# Refining a nanobody against a Halogranum DUF7344 protein

The starting design is a nanobody that sits against a mostly helical surface of a DUF7344 domain-containing protein from Halogranum. All structures and outcomes are computed rather than measured, with each effect judged by comparing predicted interfaces.

Target: MNSAFQTGHGDDASDLTRDDISADALDTMFDVLSADRRRHTLQYLVETDATVPLSKLAAAVATAEAGESSASTDAQQQVAIDLHHRHLPKLADEGLISYDVDANLTTVTETGRKFDTVRTSLLENML

Starting nanobody: QVQLQESGGGLVQPGGSLRLSCAASGTTLSGGAHGWYRQAPGKERELVASINFLGFTDYAESVEGRFTISRDNVKNTLYLQMNSLKPEDTAMYYCRDNRSNSWGQGTQVTVSS

Computed backbone of the complex, before any changes:
Amino acid sequence: MNSAFQTGHGDDASDLTRDDISADALDTMFDVLSADRRRHTLQYLVETDATVPLSKLAAAVATAEAGESSASTDAQQQVAIDLHHRHLPKLADEGLISYDVDANLTTVTETGRKFDTVRTSLLENML
Amino acid sequence: QVQLQESGGGLVQPGGSLRLSCAASGTTLSGGAHGWYRQAPGKERELVASINFLGFTDYAESVEGRFTISRDNVKNTLYLQMNSLKPEDTAMYYCRDNRSNSWGQGTQVTVSS
Repeated sequence: MNSAFQTGHGDDASDLTRDDISADALDTMFDVLSADRRRHTLQYLVETDATVPLSKLAAAVATAEAGESSASTDAQQQVAIDLHHRHLPKLADEGLISYDVDANLTTVTETGRKFDTVRTSLLENML
Repeated sequence: QVQLQESGGGLVQPGGSLRLSCAASGTTLSGGAHGWYRQAPGKERELVASINFLGFTDYAESVEGRFTISRDNVKNTLYLQMNSLKPEDTAMYYCRDNRSNSWGQGTQVTVSS
């Protein structure tokens, strides 16, 4: 962004531009998007637009990974463990979600919501 | 080792402006997520503004339209521009690096006649 205080005139004109993206930011973006589980997590949290317990999130993500059929209890438990230890901390570290580790509650942040539009746009432009 | 140093606080009249700075070492701001928080006496620390690795920002409702978070990747410094300051903005202001969960020592902002 060439001016930090300019008022934008298009929808989200200040959110993302080619000139504002550092190599470090691109590396982070690709790292976040590289895991199917993180993509499903972001999509679910954006669509739900509410605080979600880990168990409910894990069930939804496990179901999405399995297609339209429900996921087994074992699969849900494995997803919950992986989310808790790997994916949710990573998403929180990058500011995309808020994760209360003690309460096992997650929600997408506004910056996470804006970031998820990058994922959606990428998929739309690849088809 | 991540170190964060806030500056730019002070005493200002209602309606005035201040720009807070947070100089970072031991981490590069350009690829990460950071935030400004504040804590008034007797209250819990609250998020004021955040910026993620792509430059997307978010603000507390109480400061929306008045405060602007930004960063300068060359100086490795996070900023909070605070305009139209109100007495309710009086607090100790802290910057945070999300990945390391590191905090600065804070800078005091006092909005008073």

Numbering is sequential along each chain. In the binder's CDR2, F53 lies against target T28, M29, E94, L96 and F115, while L54 and F56 also cover target F115. CDR1 hydrogen-bonds to target D24 and T28, and R99 of CDR3 forms a salt bridge with target E94. Each variant is built on the running best and compared with it, and its changes are kept only if it ranks better.

## 1. A33→D

With A33→D, the design ranks far worse. The CDR1 alanine rests against target E94, whereas the variant has no reliable placement. Aspartate probably puts one negative charge too near another.

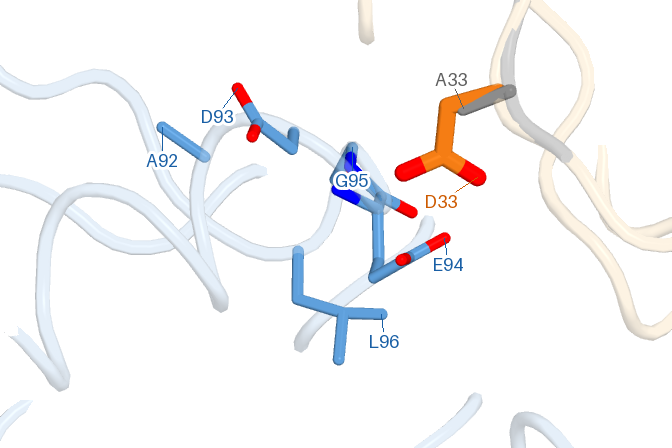
A33→D overlaid on the earlier pose near target D93 and E94, with the old side chain gray, the new one orange and target residues blue. In every panel, a dashed line is a polar contact in that particular model; the text follows the consensus of the predictions, so the two can differ.

## 2. S50→Y and F53→L

Predicted binding is greatly reduced by S50→Y with F53→L, both in CDR2. S50 only grazes target T111, while F53 spans a patch that includes target M29, L96 and F115. Leucine may underfill that patch, or tyrosine may crowd its neighbours; the modelled complex is too uncertain to say.

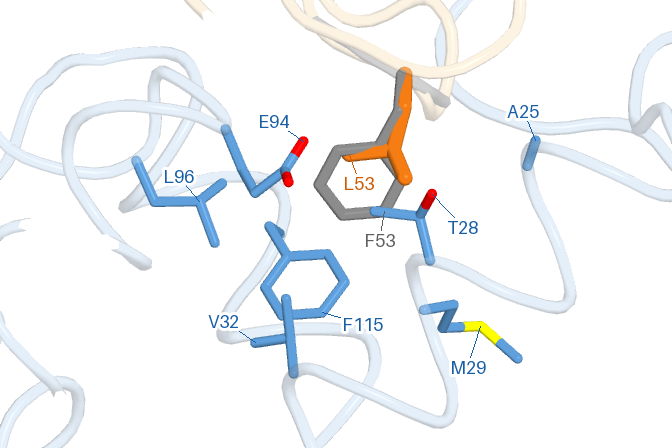
F53→L overlaid on the earlier pose among target M29, L96 and F115.

## 3. G32→V and L54→I

The variant carrying G32→V and L54→I ranks far worse. Beforehand, G32 brushes target E94 and L54 leans on target F115; afterwards, no dependable pose emerges. Both new side chains branch near the backbone, which these loops may accommodate poorly.

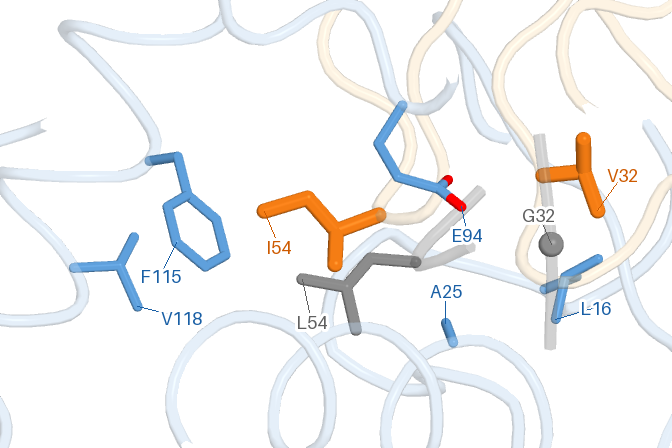
L54→I and G32→V with target E94, F115 and V118.

## 4. S50→N and F56→I

Combining S50→N with F56→I sharply reduces predicted binding. S50 is peripheral, but the F56 ring meets target L16, T111, K114, F115 and V118. Lost nonpolar surface is one possible cause, though the variant's placement is uncertain and neither change is isolated.

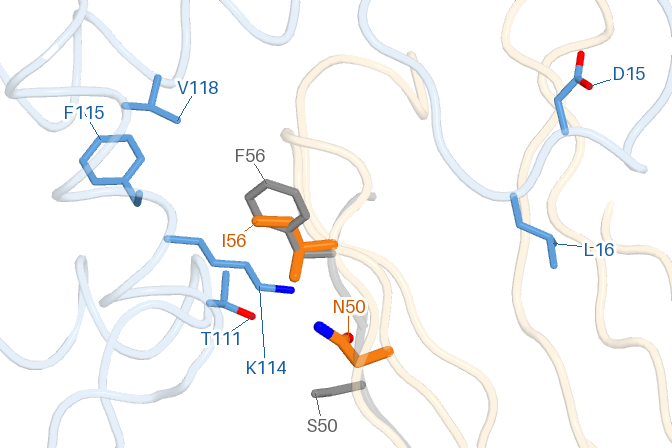
F56→I and S50→N with target L16, T111, K114 and F115.

## 5. G31→R and N98→Y

Together, G31→R and N98→Y rank better and give a new running best. In CDR1, arginine trades glycine's backbone hydrogen bond to target T28 for packing and a salt bridge with target D24. In CDR3, tyrosine keeps the contact with target D93 and reaches G95, while binder R99 gains packing against D93. Charge pairing, the broader aromatic surface or both may help.

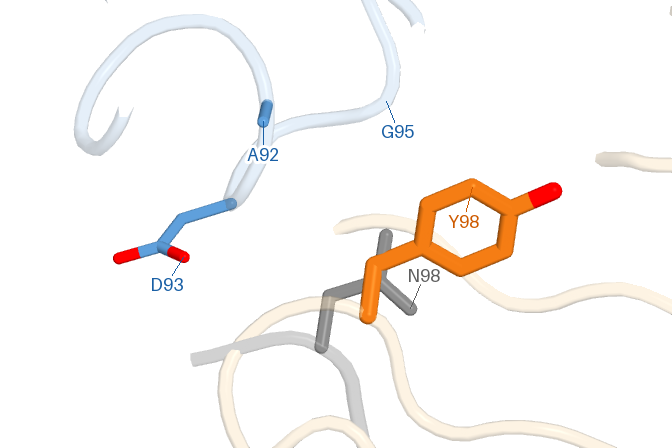
N98→Y beside target A92, D93 and G95.

## 6. R31→D and L54→F

With R31→D and L54→F, the nanobody is predicted to bind far worse and cannot be placed reliably. Aspartate replaces the salt bridge to target D24 with likely repulsion. Phenylalanine may also fit poorly where leucine meets target F115.

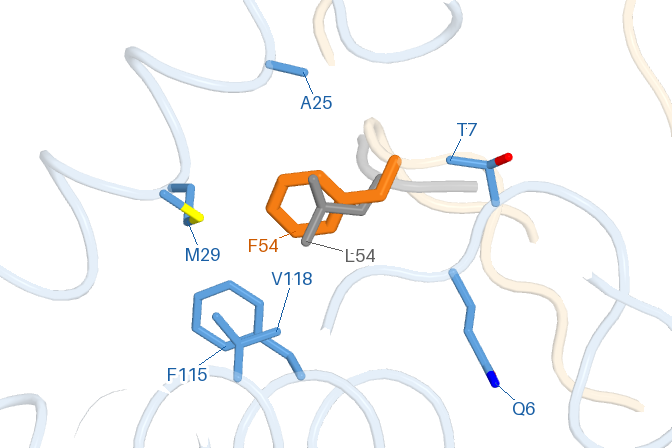
L54→F overlaid on the earlier pose near target M29 and F115.

## 7. L54→G and R99→M

The pair L54→G and R99→M ranks far worse, leaving the pose in doubt. Glycine removes the side chain that covers target F115. Methionine cannot reproduce arginine's salt bridge to target E94 and is a poor substitute in its hydrogen bond to T28. Either loss could matter.

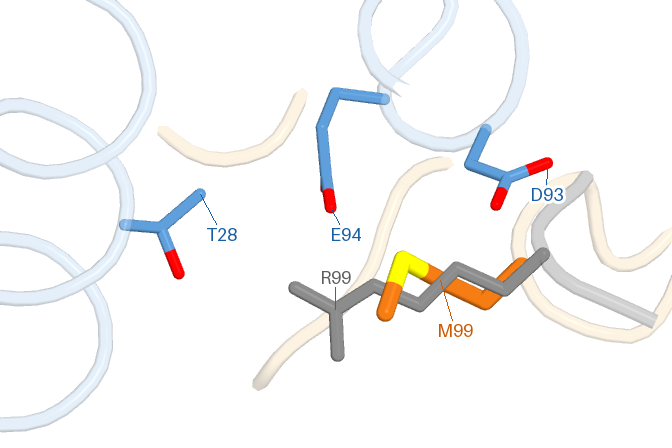
R99→M overlaid on the earlier pose near target T28, D93 and E94.

## 8. N52→I

N52→I alone improves predicted binding and joins the running best. This CDR2 position keeps its contact with target T111 and adds G95, suggesting that a compact nonpolar side chain suits the site better than an amide. The gain comes even though binder F56 loses contact with target T111 and binder R99 loses its hydrogen bond to target T28.

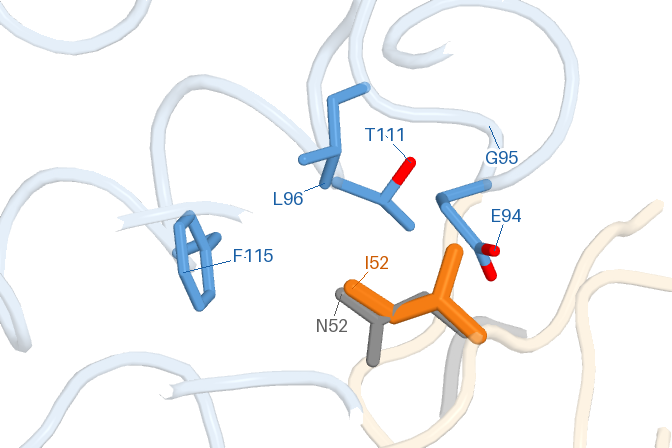
N52→I among target G95, L96 and T111.

## 9. R31→H and I52→F

Predicted binding is much reduced after R31→H and I52→F, and no convincing complex results. Histidine, shorter and mostly neutral, is unlikely to maintain the salt bridge to target D24. Phenylalanine may be too bulky for the space beside target G95 and T111.

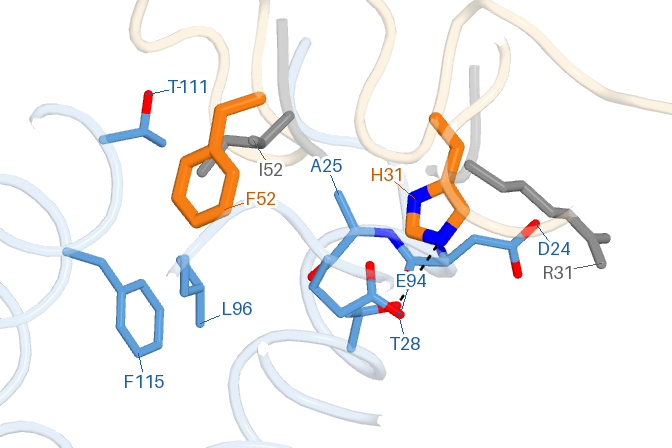
I52→F and R31→H with target D24, L96 and T111.

## 10. F53→Y and R99→N

F53→Y with R99→N ranks far worse. Tyrosine brings a hydroxyl to the largely nonpolar patch around target M29, L96 and F115, and asparagine removes the charge that pairs with target E94. Without a trustworthy pose, both explanations remain tentative.

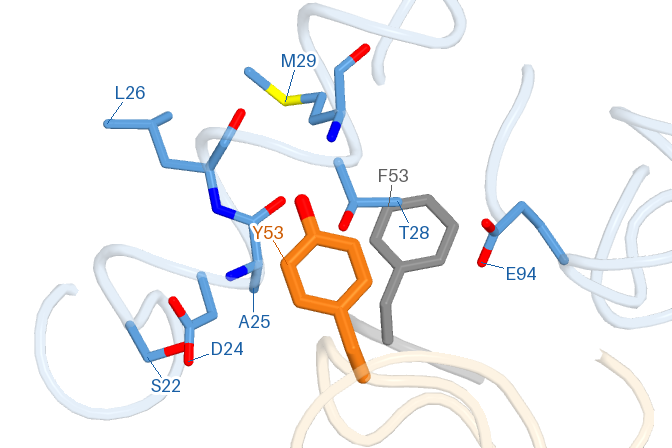
F53→Y overlaid on the earlier pose near target A25, T28 and M29.

## 11. G32→D and D58→S

The variant with G32→D and D58→S is predicted to bind far worse, and its position is unresolved. Aspartate at binder position 32 may repel nearby target E94 or restrict the loop. In CDR2, serine shortens a side chain that rests on target E110.

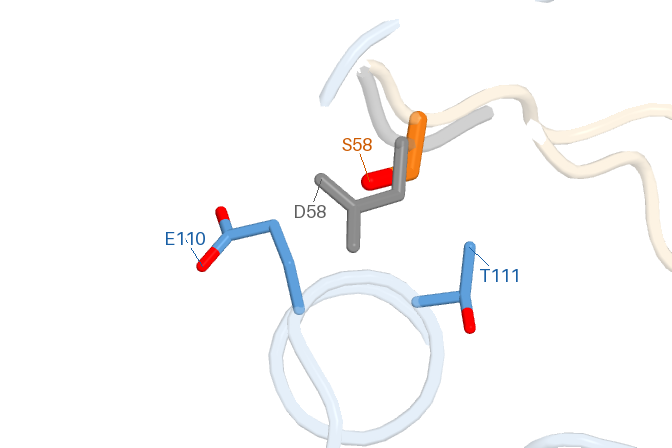
D58→S overlaid on the earlier pose beside target E110 and T111.

## 12. R31→G and F56→I

With R31→G and F56→I, the design ranks better and becomes the running best. The pose shifts: G31 gives up the salt bridge to target D24 but recovers its backbone hydrogen bond to T28, and binder S30 gains hydrogen bonds to target S22 and D24. I56 covers a smaller patch than the ring, comprising target T111, K114 and F115.

F56→I also appears in variant 4, with a different partner and background. A poor result for a pair therefore need not rule out each of its changes.

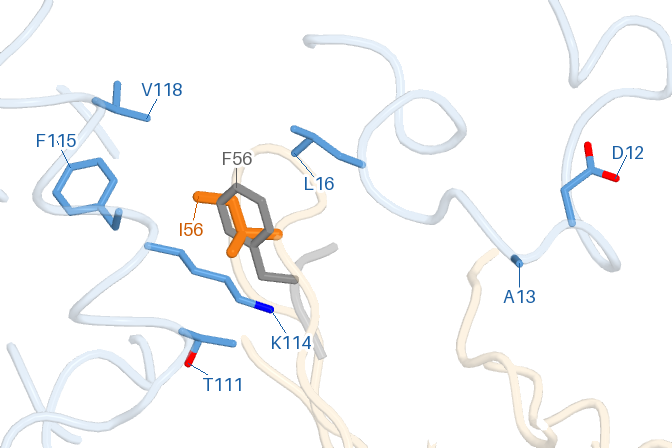
F56→I near target T111, K114 and F115.

## 13. A33→P and D58→S

A33→P with D58→S greatly reduces predicted binding. Proline still meets target E94, but binder S30 loses its hold on target D24, and G31 its bond to target T28, perhaps because proline constrains CDR1. Serine only skims the surface and forfeits the salt bridge that D58 now makes with target K114.

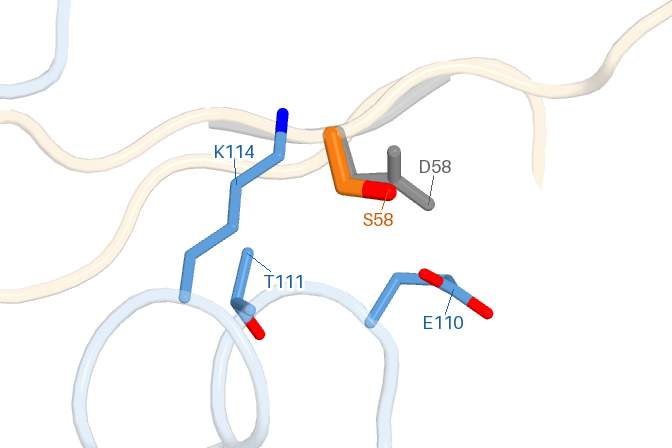
D58→S beside target E110, T111 and K114.

## 14. T27→I and N101→D

After T27→I in CDR1 and N101→D in CDR3, predicted binding is essentially unchanged, so neither is kept. Neither position touches the target consistently before or after, which probably explains the indifference.

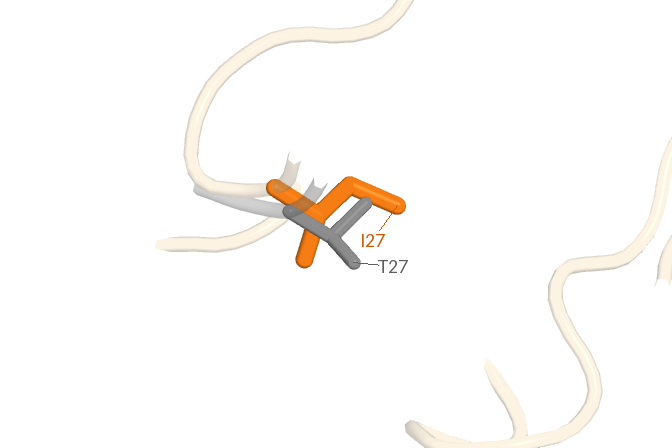
T27→I, with no target residue close enough to draw.

## 15. G31→S and I52→N

The combination of G31→S and I52→N ranks far worse. The nanobody shifts, and CDR1 loses its hydrogen bonds to target S22, D24 and T28. Asparagine retains target T111 but loses G95. This agrees with variant 8, although serine may share the responsibility.

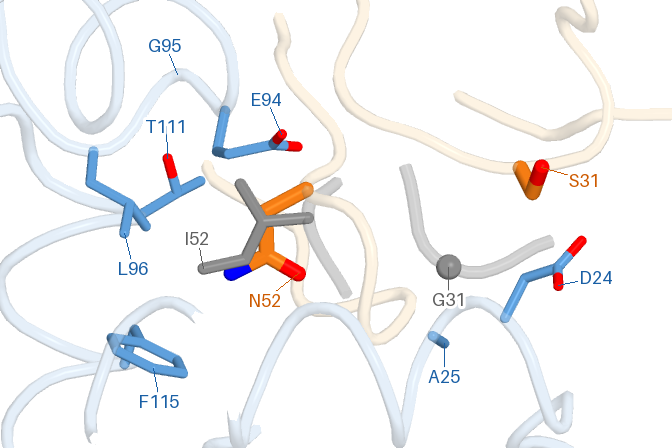
I52→N and G31→S with target D24, G95 and T111.

## 16. F53→G and L54→F

With F53→G and L54→F, the design is predicted to bind far worse and finds no credible pose. Glycine removes the ring lying against target A25, T28, M29, V32, E94, L96 and F115. A ring next door, where leucine meets target M29 and F115, apparently cannot compensate.

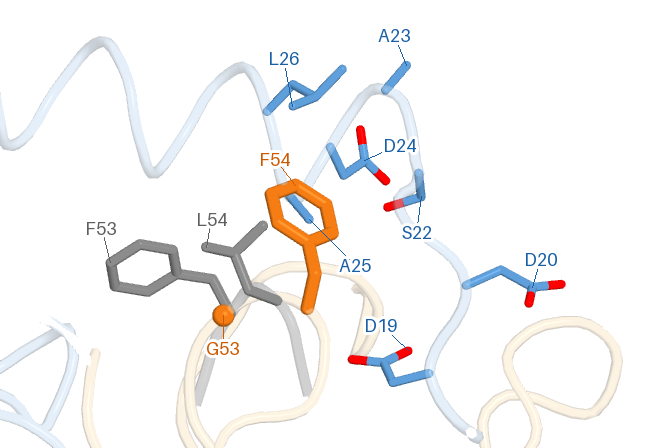
L54→F and F53→G overlaid on the earlier pose, with target S22, D24 and A25.

## The final design and what the target wants

Variant 12 is the best overall and ranks far better than the start. It carries N52→I, F56→I and N98→Y, with position 31 back at glycine, and its interface is predicted with confidence.

Final nanobody: QVQLQESGGGLVQPGGSLRLSCAASGTTLSGGAHGWYRQAPGKERELVASIIFLGITDYAESVEGRFTISRDNVKNTLYLQMNSLKPEDTAMYYCRDYRSNSWGQGTQVTVSS

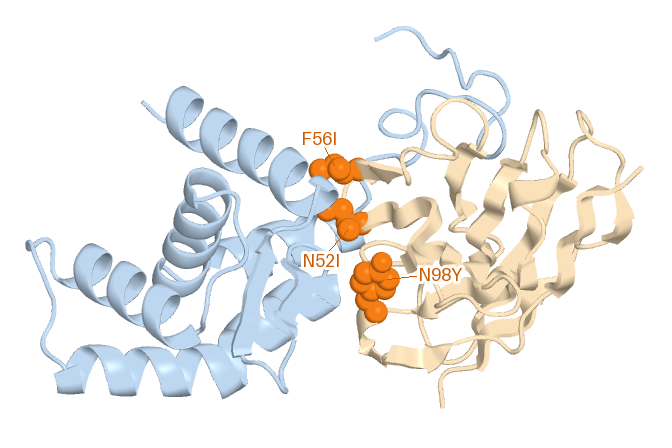
The final complex, with the target pale blue, the binder pale orange and side chains that differ from the start as orange spheres.

The predictions favor a nonpolar CDR2 core: phenylalanine at 53 against target M29, L96 and F115, flanked by aliphatic side chains at 52, 54 and 56. Isoleucine at 52 is the only gain traced to a single change.

Around that core, they favor tyrosine at 98 over target D93 and G95, together with complementary charges. Binder R99 pairs with target E94, D58 with target K114, and framework R71 with target D19. In CDR1, small residues at 30 to 33 accompany hydrogen bonds to target S22, D24 and T28.

The predictions disfavor acidic residues at binder positions 31 to 33, replacement of F53 or L54, a bulky ring at 52, and loss of charge at 58 or 99. Apart from A33→D, these cautions rest on paired changes, so each residue's own contribution remains an inference.